The target is a DUF6702 family protein from Rheinheimera; the name marks a family whose function is not yet assigned. Its sequence, possibly one domain of the full protein, is: MRWIFAFVFSLLPLASQAHQLNAAVTTVLFNPRSGQLEIMHKFFVHDAEHALRHLRKEAGAAHQHGAVDLLQNEHNRMQFADYVTTEFELQWLFAEGTKPVSLTLLGAEVDGNNLWVYQEASPDTSAIGLKIRQNSLHQFWAKQVNLVNVEKDGKVRSLEFRKGQSWQQLLF

The site is mostly strand surface. Target residues L29, N31, Q36, E38 and M40 lie on strands, as do the run T104 to D111, Y118 and E120. R33 and S34 sit in a loop, and E74, R77 and M78 on a helix. Two features matter to a binder: a greasy, small-residue stretch (L105, L106, G107, A108), and many acids (E38, E74, E109, D111, E120) with only R33 and R77 as nearby bases.

The binder is a nanobody, a single antibody domain that reaches its target mainly through three loops, CDR1, CDR2 and CDR3. Its residues are numbered sequentially along the chain. The starting sequence is: QVQLVESGGGLVQPRGSLRLSCAASGFTSSIGYISWYRQAPGKEREMVSTILLRSGSTNYSDSVKGRFTISRDNAKNTVYLHMNSLKPEDTAVYYCNARGERDGPWGQGTQVTVSS

Co-folded model of the target and the binder:
């Protein structure tokens, strides 16, 4: 009788992916060539689809039985982009007072695992800064972090928005 | 890196039509959209229309919606602005630009003149 010692290669448990990050990145670019504020939001497609499903439930839109697929459905992309437009706001900051930035939604598209939402606005050259609110997805993910990068005159300044953090400001 | 050249402007009567072209060279995969802008004398530059390069989705300013159509020919790396029902208020120099393009001289643009 011979005992066969089987070497069991115990596979180390794969670490769960570096986490499911509940994060979004917004860039606000003061582009001297276009003369515009160019705004780009990057979301994970999965987070955006999840949010869209819940938004339809909250609105009582049970008759919208279609999938929330963002890749092939422009209506779904635009519905999410409209949501982003309600949760993201800029104001021009002056020495005395503020004025809302009029954002134009250009559209939304999928690239790999990301949903991009594009907006533009005309700059106000008399402004001394911006007030910024980025609340996207905070109603669904308590740990959602919204990073906003403001690019102006070759410099990048960043703000983080967590649930409970509404308005923040930058001086130019 | 991206070079954009506008063409197709001209003199046209009210209610007439024109097609503008925006020919791209040096294209990179990082471009998300191309927009048409216009600037009339004494006015600020304003966005007219945008096309998203991956989805083909389009956007129009309220002043041109229903009259202008933006499109892309991927084979030619060209974006078009089809302008119909032209009005004197559409008189401007028209420019195209890509997202995030910061450097390089402005192109000359292409003049559109709608005579009364």
């Amino acid at each position: 009788m011979r005992w066969i010692f089987a070497f069991v290669f115990s596979l180390l448990p794969l670490a769960s992916q570096a986490h499911q990050l509940n994060a979004a990145v917004t860039t606000v670019l003061f582009n001297p060539r276009s003369g515009q504020l160019e705004i780009m939001h990057k979301f994970f497609v999965h987070d955006a689809e999840h949010a869209l499903r819940h938004l339809r439930k909250e609105a009582g839109a049970a008759h919208q039985h279609g999938a929330v697929d963002l890749l092939q459905n422009e209506h779904n992309r635009m519905q999410f982009a409209d949501y982003v437009t309600t949760e993201f706001e800029l104001q021009w900051l002056f020495a005395e007072g503020t004025k809302p930035v009029s954002l134009t939604l250009l559209g939304a598209e999928v690239d790999g695992n990301n949903l991009w939402v594009y907006q533009e606005a005309s700059p106000d050259t008399s402004a001394i800064g911006l007030k910024i609110r980025q609340n996207s997805l905070h109603q669904f993910w308590a740990k959602q972090v919204n990073l906003v990068n403001v690019e102006k005159d070759g410099k990048v300044r960043s703000l983080e928005f967590r649930k409970g953090q509404s308005w923040q400001q930058l001086l130019f | 890196q991206v070079q954009l050249v506008e063409s197709g402007g001209g003199l046209v009567q009210p209610r007439g039509s024109l097609r503008l072209s925006c020919a791209a060279s040096g294209f990179t995969s990082s471009i998300g959209y191309i927009s048409w802008y216009r600037q009339a004398p004494g006015k600020e530059r304003e966005m007219v229309s945008t096309i998203l390069l991956r989805s083909g989705s389009t956007n129009y300013s309220d002043s041109v919606k229903g009259r202008f159509t933006i499109s892309r020919d991927n084979a030619k790396n060209t974006v078009y602005l089809h302008m119909n029902s032209l009005k004197p208020e559409d008189t401007a120099v028209y420019y195209c630009n890509a997202r995030g393009e910061r450097d390089g001289p402005w192109g000359q643009g292409t003049q559109v003149t709608v005579s009364s």

Everything here, structures and outcomes alike, is computed by a model and not measured at the bench. Each mutant is compared with the working design, meaning the best one so far.

We begin with Y33->R + T50->W. In the starting design, Y33 of CDR1 packs on target L106, Y118 and E120 and hydrogen-bonds to E120, while T50 of CDR2 only grazes L106. Relative to the working design, the pair is predicted to be strongly detrimental to binding. The model finds no reliable placement for the mutant, so its new contacts cannot be read. One likely problem is bulk: tryptophan is far larger than the threonine it replaces beside L106. The working design stays as it was.

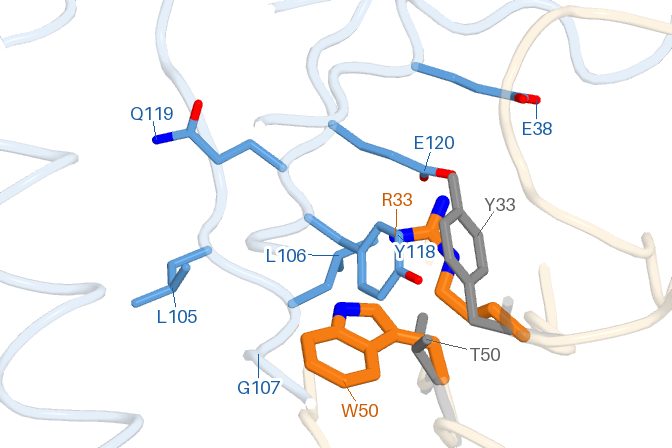
Close-up of Y33->R + T50->W laid onto the earlier design's pose, with old side chains gray, new ones orange and target residues including E38, L106, Y118 and E120 blue. Here and below, any dashes link polar atoms that lie close in one sampled model; only those that persist from model to model count as bonds in the text.

Next comes P105->I, in CDR3, where the backbone of P105 hydrogen-bonds to target R33. If we introduce this substitution, the model expects much looser binding, and we set it aside. Again no dependable pose emerges. Proline is unusually rigid, so the likely loss is a stiff point in the loop that isoleucine cannot supply.

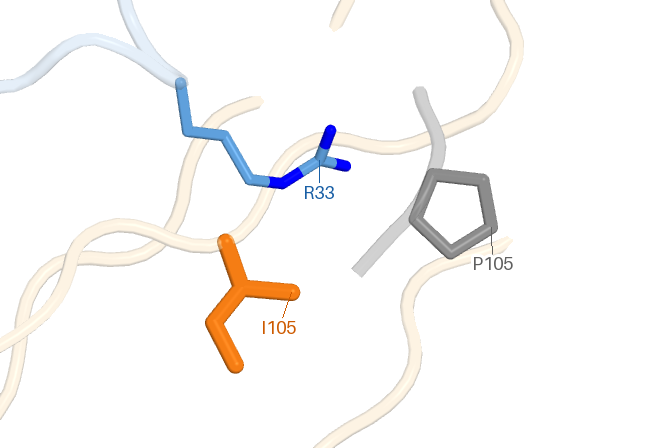
Close-up of P105->I laid onto the earlier design's pose, with target residue R33.

Now take R54->M + D103->K. R54 in CDR2 packs on E109 and D111, forms a salt bridge with D111, and hydrogen-bonds to E109 through its backbone. D103 in CDR3 makes only slight contact with R33. Against the working design, this mutant is predicted to be better, and both substitutions are carried forward. M54 gives up the salt bridge but keeps the packing and the backbone bond. K103 gains a backbone hydrogen bond to R33, and the neighboring E101 now packs on R33. Trading an acid for a base probably suits a site this acidic, though the pair does not tell us which change helps.

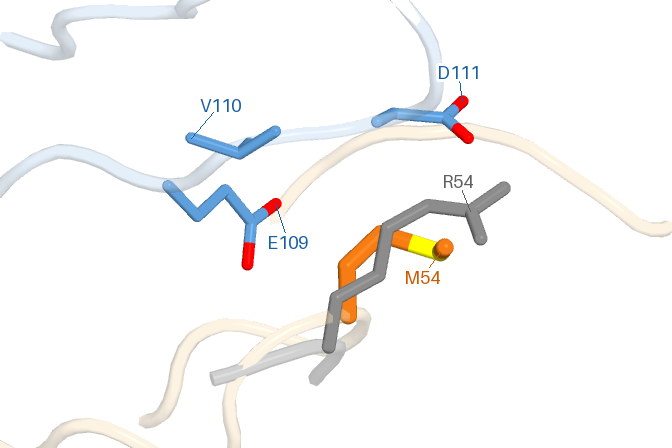
Close-up of R54->M, with target residues E109, V110 and D111.

The next mutant is G32->P + G100->Y. G32 in CDR1 brushes E109 and Y118; G100 in CDR3 hydrogen-bonds to E38 through its backbone. The prediction is that this pair makes the interaction with the target weaker than in the working design, so it is dropped. P32 packs on Y118, and Y100 keeps the backbone bond while packing on L29, E38 and M40. G104 also gains a backbone bond to R33. However, Y33 loses its contacts with E120, and T50 its packing on L106. The new aromatic contacts probably come at the expense of these older ones.

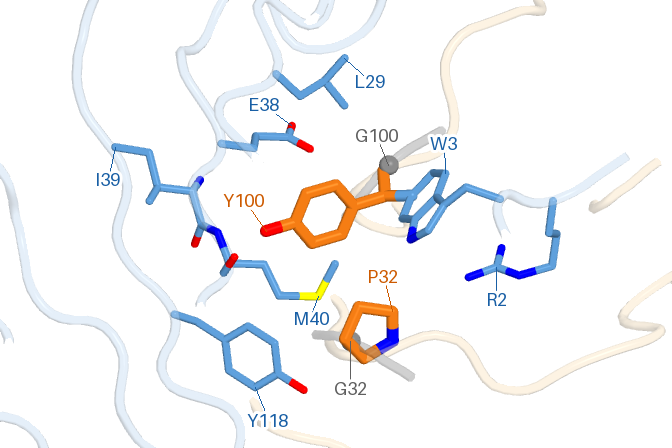
Close-up of G32->P + G100->Y, with target residues including L29, E38, M40 and Y118.

Consider I31->S + G32->P, two neighbors in CDR1. I31 packs on target D111 and W116, and G32 brushes E109 and Y118. Grafting the pair onto the working design is predicted to loosen its grip on the target, and the working design is kept. S31 touches nothing steadily, P32 packs on Y118, and R99 gains a salt bridge with E38. The pair cannot say whether the lost isoleucine contacts or the new proline does the damage.

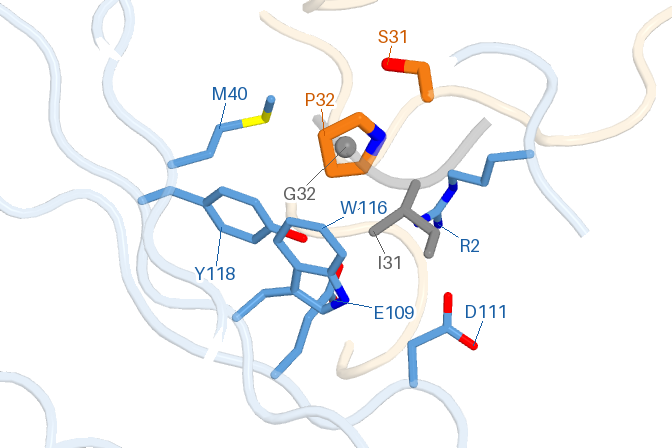
Close-up of I31->S + G32->P, with target residues including D111, W116 and Y118.

F27->L + G100->E is next. F27 in CDR1 has no steady contact with the target, and G100 holds E38 through its backbone. This mutant is likely, by prediction, to be detrimental to binding relative to the working design, and is not kept. L27 still touches nothing, and E100 retains the backbone bond. Placing an acidic side chain near the acidic E38 is a plausible source of repulsion, but F27->L is not tested separately.

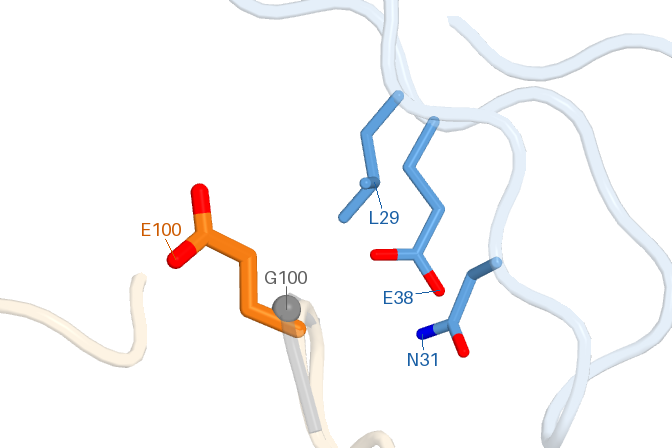
Close-up of G100->E, with target residues L29, N31 and E38.

Back in CDR2, we try S55->K + N59->L. S55 hydrogen-bonds to E109 through both its backbone and its side chain, while N59 packs on L106. If we introduce this pair, the model foresees much looser binding, so neither change stays. K55 merely skims L71, Q72 and E109, and L59 still packs on L106. T50 loses its packing on L106, and L52 its packing on A108. The likely cost is the loss of S55's hydrogen bonds, which lysine's positive charge near E109 does not seem to repay.

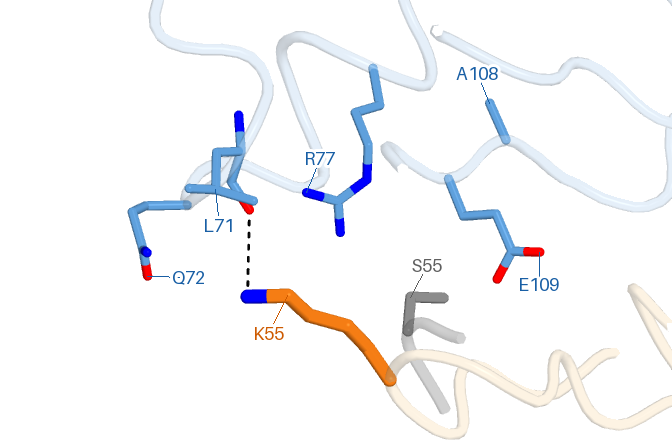
Close-up of S55->K, with target residues including L71, Q72 and E109.

G32->P now appears alone, replacing a glycine that only brushes E109 and Y118. Against the working design, the single substitution is predicted to be worse, and it is not adopted. P32 packs on Y118, and R99 again forms a salt bridge with E38. The contacts therefore improve on paper while the prediction falls. Proline's stiffness may not suit CDR1 in this setting.

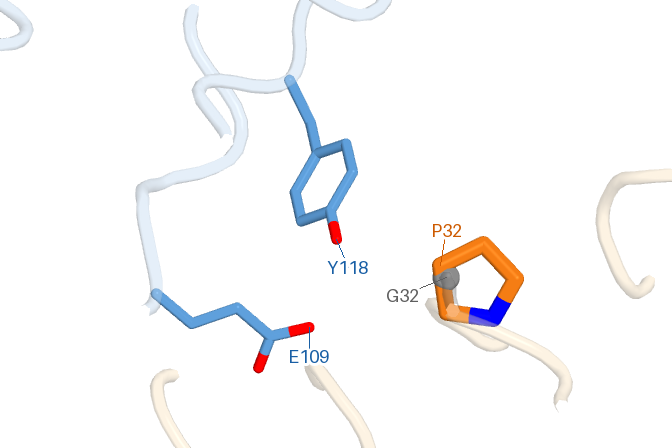
Close-up of G32->P, with target residues E109 and Y118.

A larger mutant combines G32->E + L52->W + S55->T + G100->Y. Besides the contacts of G32, S55 and G100 already described, it alters L52, which packs on G107, A108, E109 and Y118. The predicted interaction is far weaker than the working design's, and all four substitutions are discarded. No trustworthy pose remains to read. An acid at position 32, near E109, probably contributes, but four changes at once cannot be disentangled.

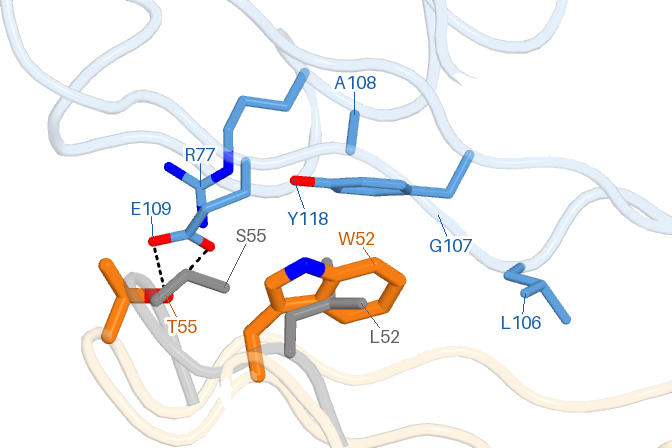
Close-up of L52->W + S55->T, with target residues including L106, G107, A108 and E109.

I31->S + G32->P + R99->G + E101->G spans CDR1 and CDR3. I31 packs on D111 and W116, G32 brushes E109 and Y118, and R99 packs on M40. E101 packs on R33 and hydrogen-bonds to N31 through its backbone. Grafting all four onto the working design is predicted to improve its grip on the target, and they become part of it. S31 makes no steady contact, P32 packs on M40 and Y118, G99 barely reaches E38 and M40, and G101 keeps the backbone bond. Since I31->S + G32->P alone is predicted to hurt, the glycines appear to change the balance, perhaps by relieving crowding in CDR3. Which glycine matters is unresolved.

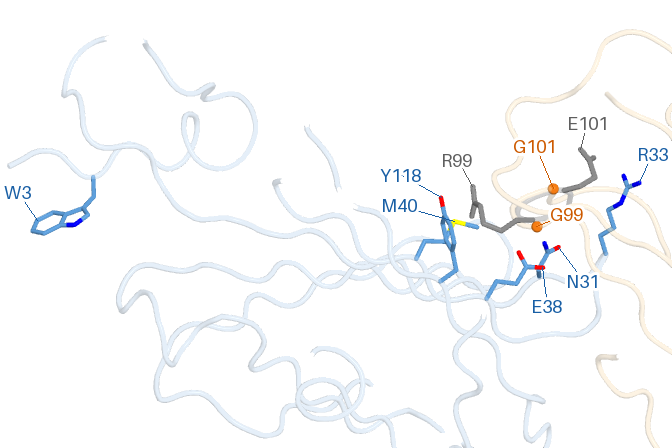
Close-up of R99->G + E101->G, with target residues including N31, R33, E38 and M40.

I34->V trims a CDR1 residue that has no steady target contact. It is predicted to be neutral for binding relative to the working design, which stays unchanged. V34 makes no steady contact either. The two side chains are similar and both greasy, so little change is unsurprising.

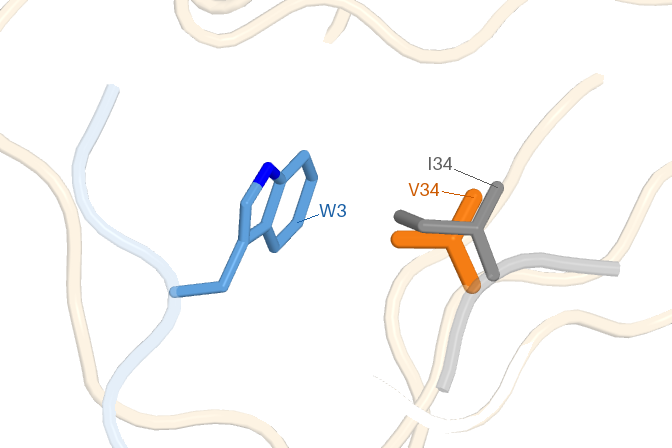
Close-up of I34->V, with target residue W3.

The next mutant is L52->I + N59->K + G100->R + R102->Y. L52 packs on G107, A108, E109 and Y118. N59 packs on L106, and its side chain hydrogen-bonds to the backbone of L105 and L106. G100 holds E38 by its backbone, while R102 packs on L29 and forms a salt bridge with E151. If we introduce all four, the model predicts much looser binding, and none is retained. The pose is too uncertain to interpret. Tyrosine cannot replace R102's positive charge opposite E151, one possible cost among several.

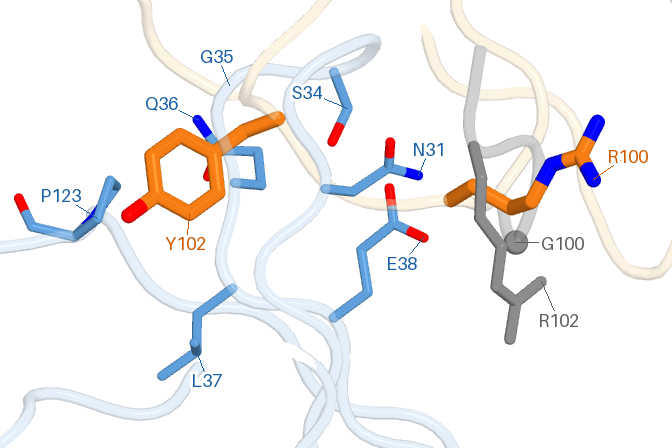
Close-up of G100->R + R102->Y laid onto the earlier design's pose, with target residues including N31, S34, Q36 and E38.

N97->S changes a CDR3 residue that packs on S34. Against the working design, it is predicted to be equivalent, and it is not carried forward. S97 lies lightly against R33 and S34. Both side chains are small and polar, which probably explains the tolerance.

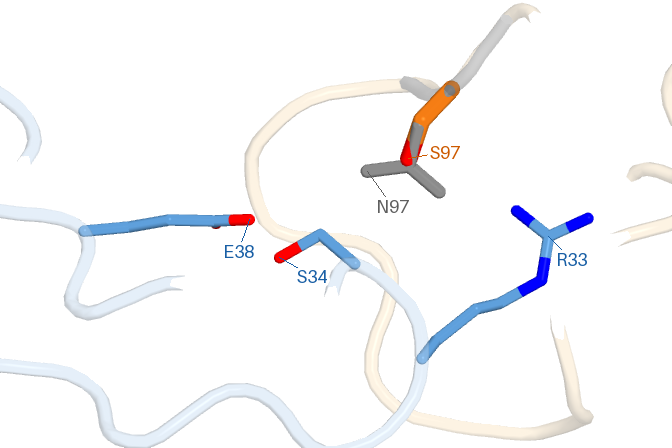
Close-up of N97->S, with target residues R33, S34 and E38.

G99->K returns to a CDR3 position where glycine only grazes E38 and M40. The interaction is predicted to become far weaker than in the working design, so G99 remains. No settled pose is found. Lysine's charge should suit E38, so size is the likelier problem; R99 is accommodated earlier, but with different neighbors.

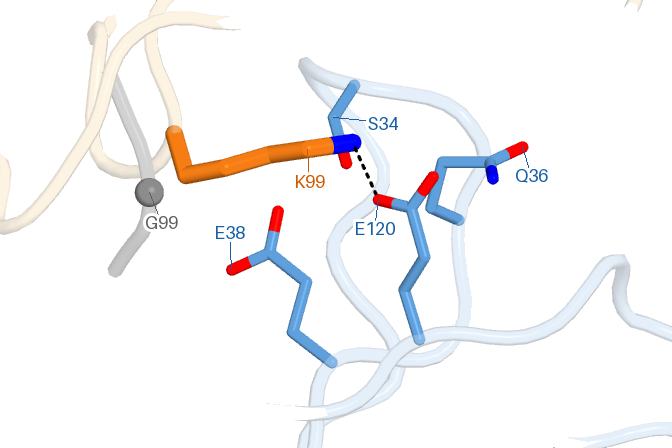
Close-up of G99->K, with target residues S34, Q36, E38 and E120.

Y33->N + N59->S alters CDR1 and CDR2 together. Y33 packs on L106, Y118 and E120 and hydrogen-bonds to E120; the side chain of N59 bonds to the backbone of L105 and L106 and packs on L106. Grafting the pair onto the working design is predicted to loosen its grip severely, and both are rejected. Its contacts cannot be read with confidence. Serine is shorter than asparagine and probably cannot reach the same backbone partners, though the pair leaves the share of each change open.

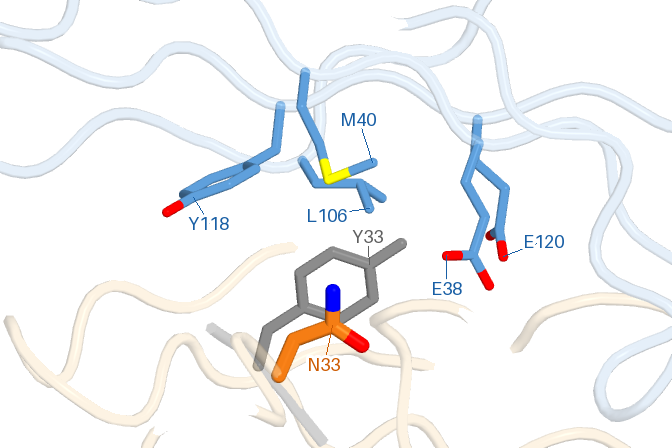
Close-up of Y33->N, with target residues including L106, Y118 and E120.

Y33->A tests the tyrosine position alone, removing a side chain that packs on L106, Y118 and E120 and hydrogen-bonds to E120. Relative to the working design, it is predicted to be beneficial for binding, and A33 is carried forward. A33 has no steady contact. L52 loses its packing on Y118 and N59 its packing on L106, while S57 now packs on E74 and K103 gains a backbone bond to E38. Losing the bulky ring may let neighbors settle better, but the contacts do not fully explain the gain.

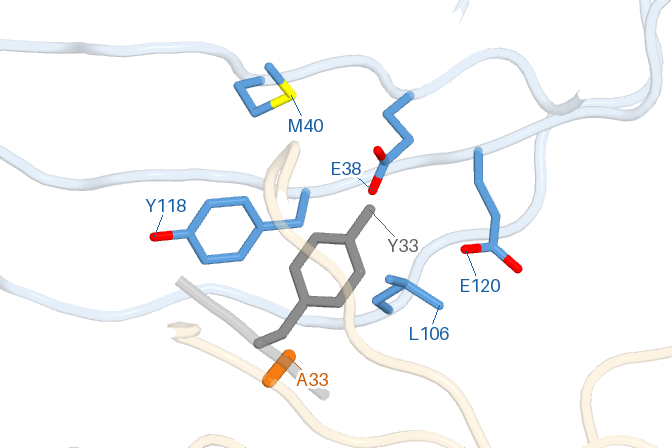
Close-up of Y33->A, with target residues including L106, Y118 and E120.

G99->E puts an acid where glycine barely meets E38 and L106. If we introduce it, the model expects much looser binding, and the working design keeps G99. No firm pose appears. Repulsion from E38 could contribute, but lysine fares badly here too, so bulk is the simpler shared explanation.

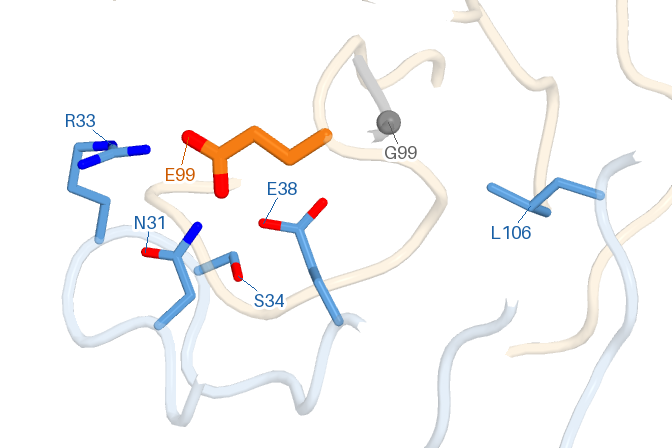
Close-up of G99->E laid onto the earlier design's pose, with target residues including R33, E38 and L106.

T58->W + P105->S joins CDR2 to CDR3. T58 hydrogen-bonds to E74 through its backbone, and P105 barely meets R33. Against the working design, the pair is predicted to be far worse, and both substitutions are refused. The model offers no clear placement. Serine lacks proline's rigidity, a likely cost that also fits P105->I, though tryptophan's bulk at 58 may share the blame.

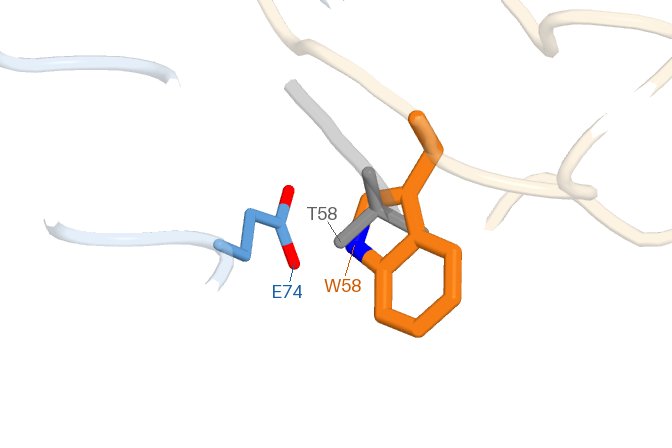
Close-up of T58->W, with target residue E74.

The best design overall is therefore the one carrying I31->S, G32->P, Y33->A, R54->M, R99->G, E101->G and D103->K, predicted to be far better than the start: QVQLVESGGGLVQPRGSLRLSCAASGFTSSSPAISWYRQAPGKEREMVSTILLMSGSTNYSDSVKGRFTISRDNAKNTVYLHMNSLKPEDTAVYYCNAGGGRKGPWGQGTQVTVSS

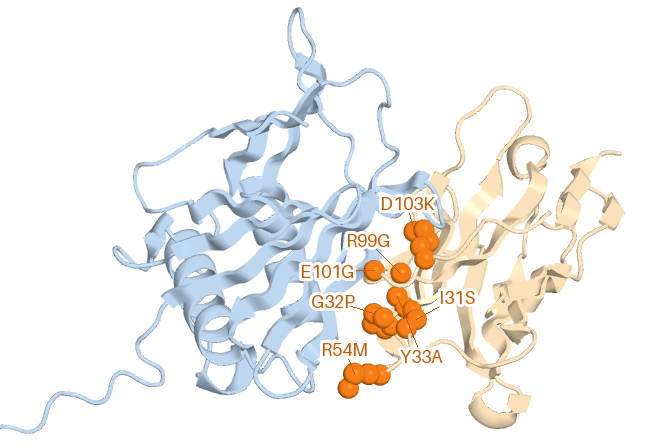
The whole final complex, with the target pale blue, the binder pale orange and the side chains that differ from the start shown as orange spheres.

What does this target want from a binder? The predictions favor a CDR2 that lies along the T104 to D111 strand. There, L52 supplies greasy packing on G107 and A108, with M47 and T50 meeting L106. M54 and S55 hold E109 through their backbones, and S55 adds a side-chain bond. Position 59 favors asparagine, whose side chain reaches the backbone of L105; leucine, lysine and serine all appear in mutants predicted to be far worse, though never alone. S57 and T58 anchor the neighboring helix at E74 and R77.

In CDR3, the predictions favor small residues at 99, 100 and 101. G100 and G101 bond through their backbones, and either charge at 99 is predicted to be very harmful once the loop carries its glycines. K103 suits the acids, forming a salt bridge with E120 in the final model, and P105 is best left alone. Framework residues Y37 and W106 add contacts at E120 and at S34 and Q36.

CDR1 teaches caution. Alanine at 33 is favored despite losing visible contacts, and proline at 32 is predicted to hurt alone yet sits in the best design alongside other changes. Avoid added bulk at 50, 52 and 58, where the evidence is suggestive but comes from combined changes, and avoid extra acids near E38 and E109. Above all, judge a substitution in its setting: more contacts do not always mean a better prediction.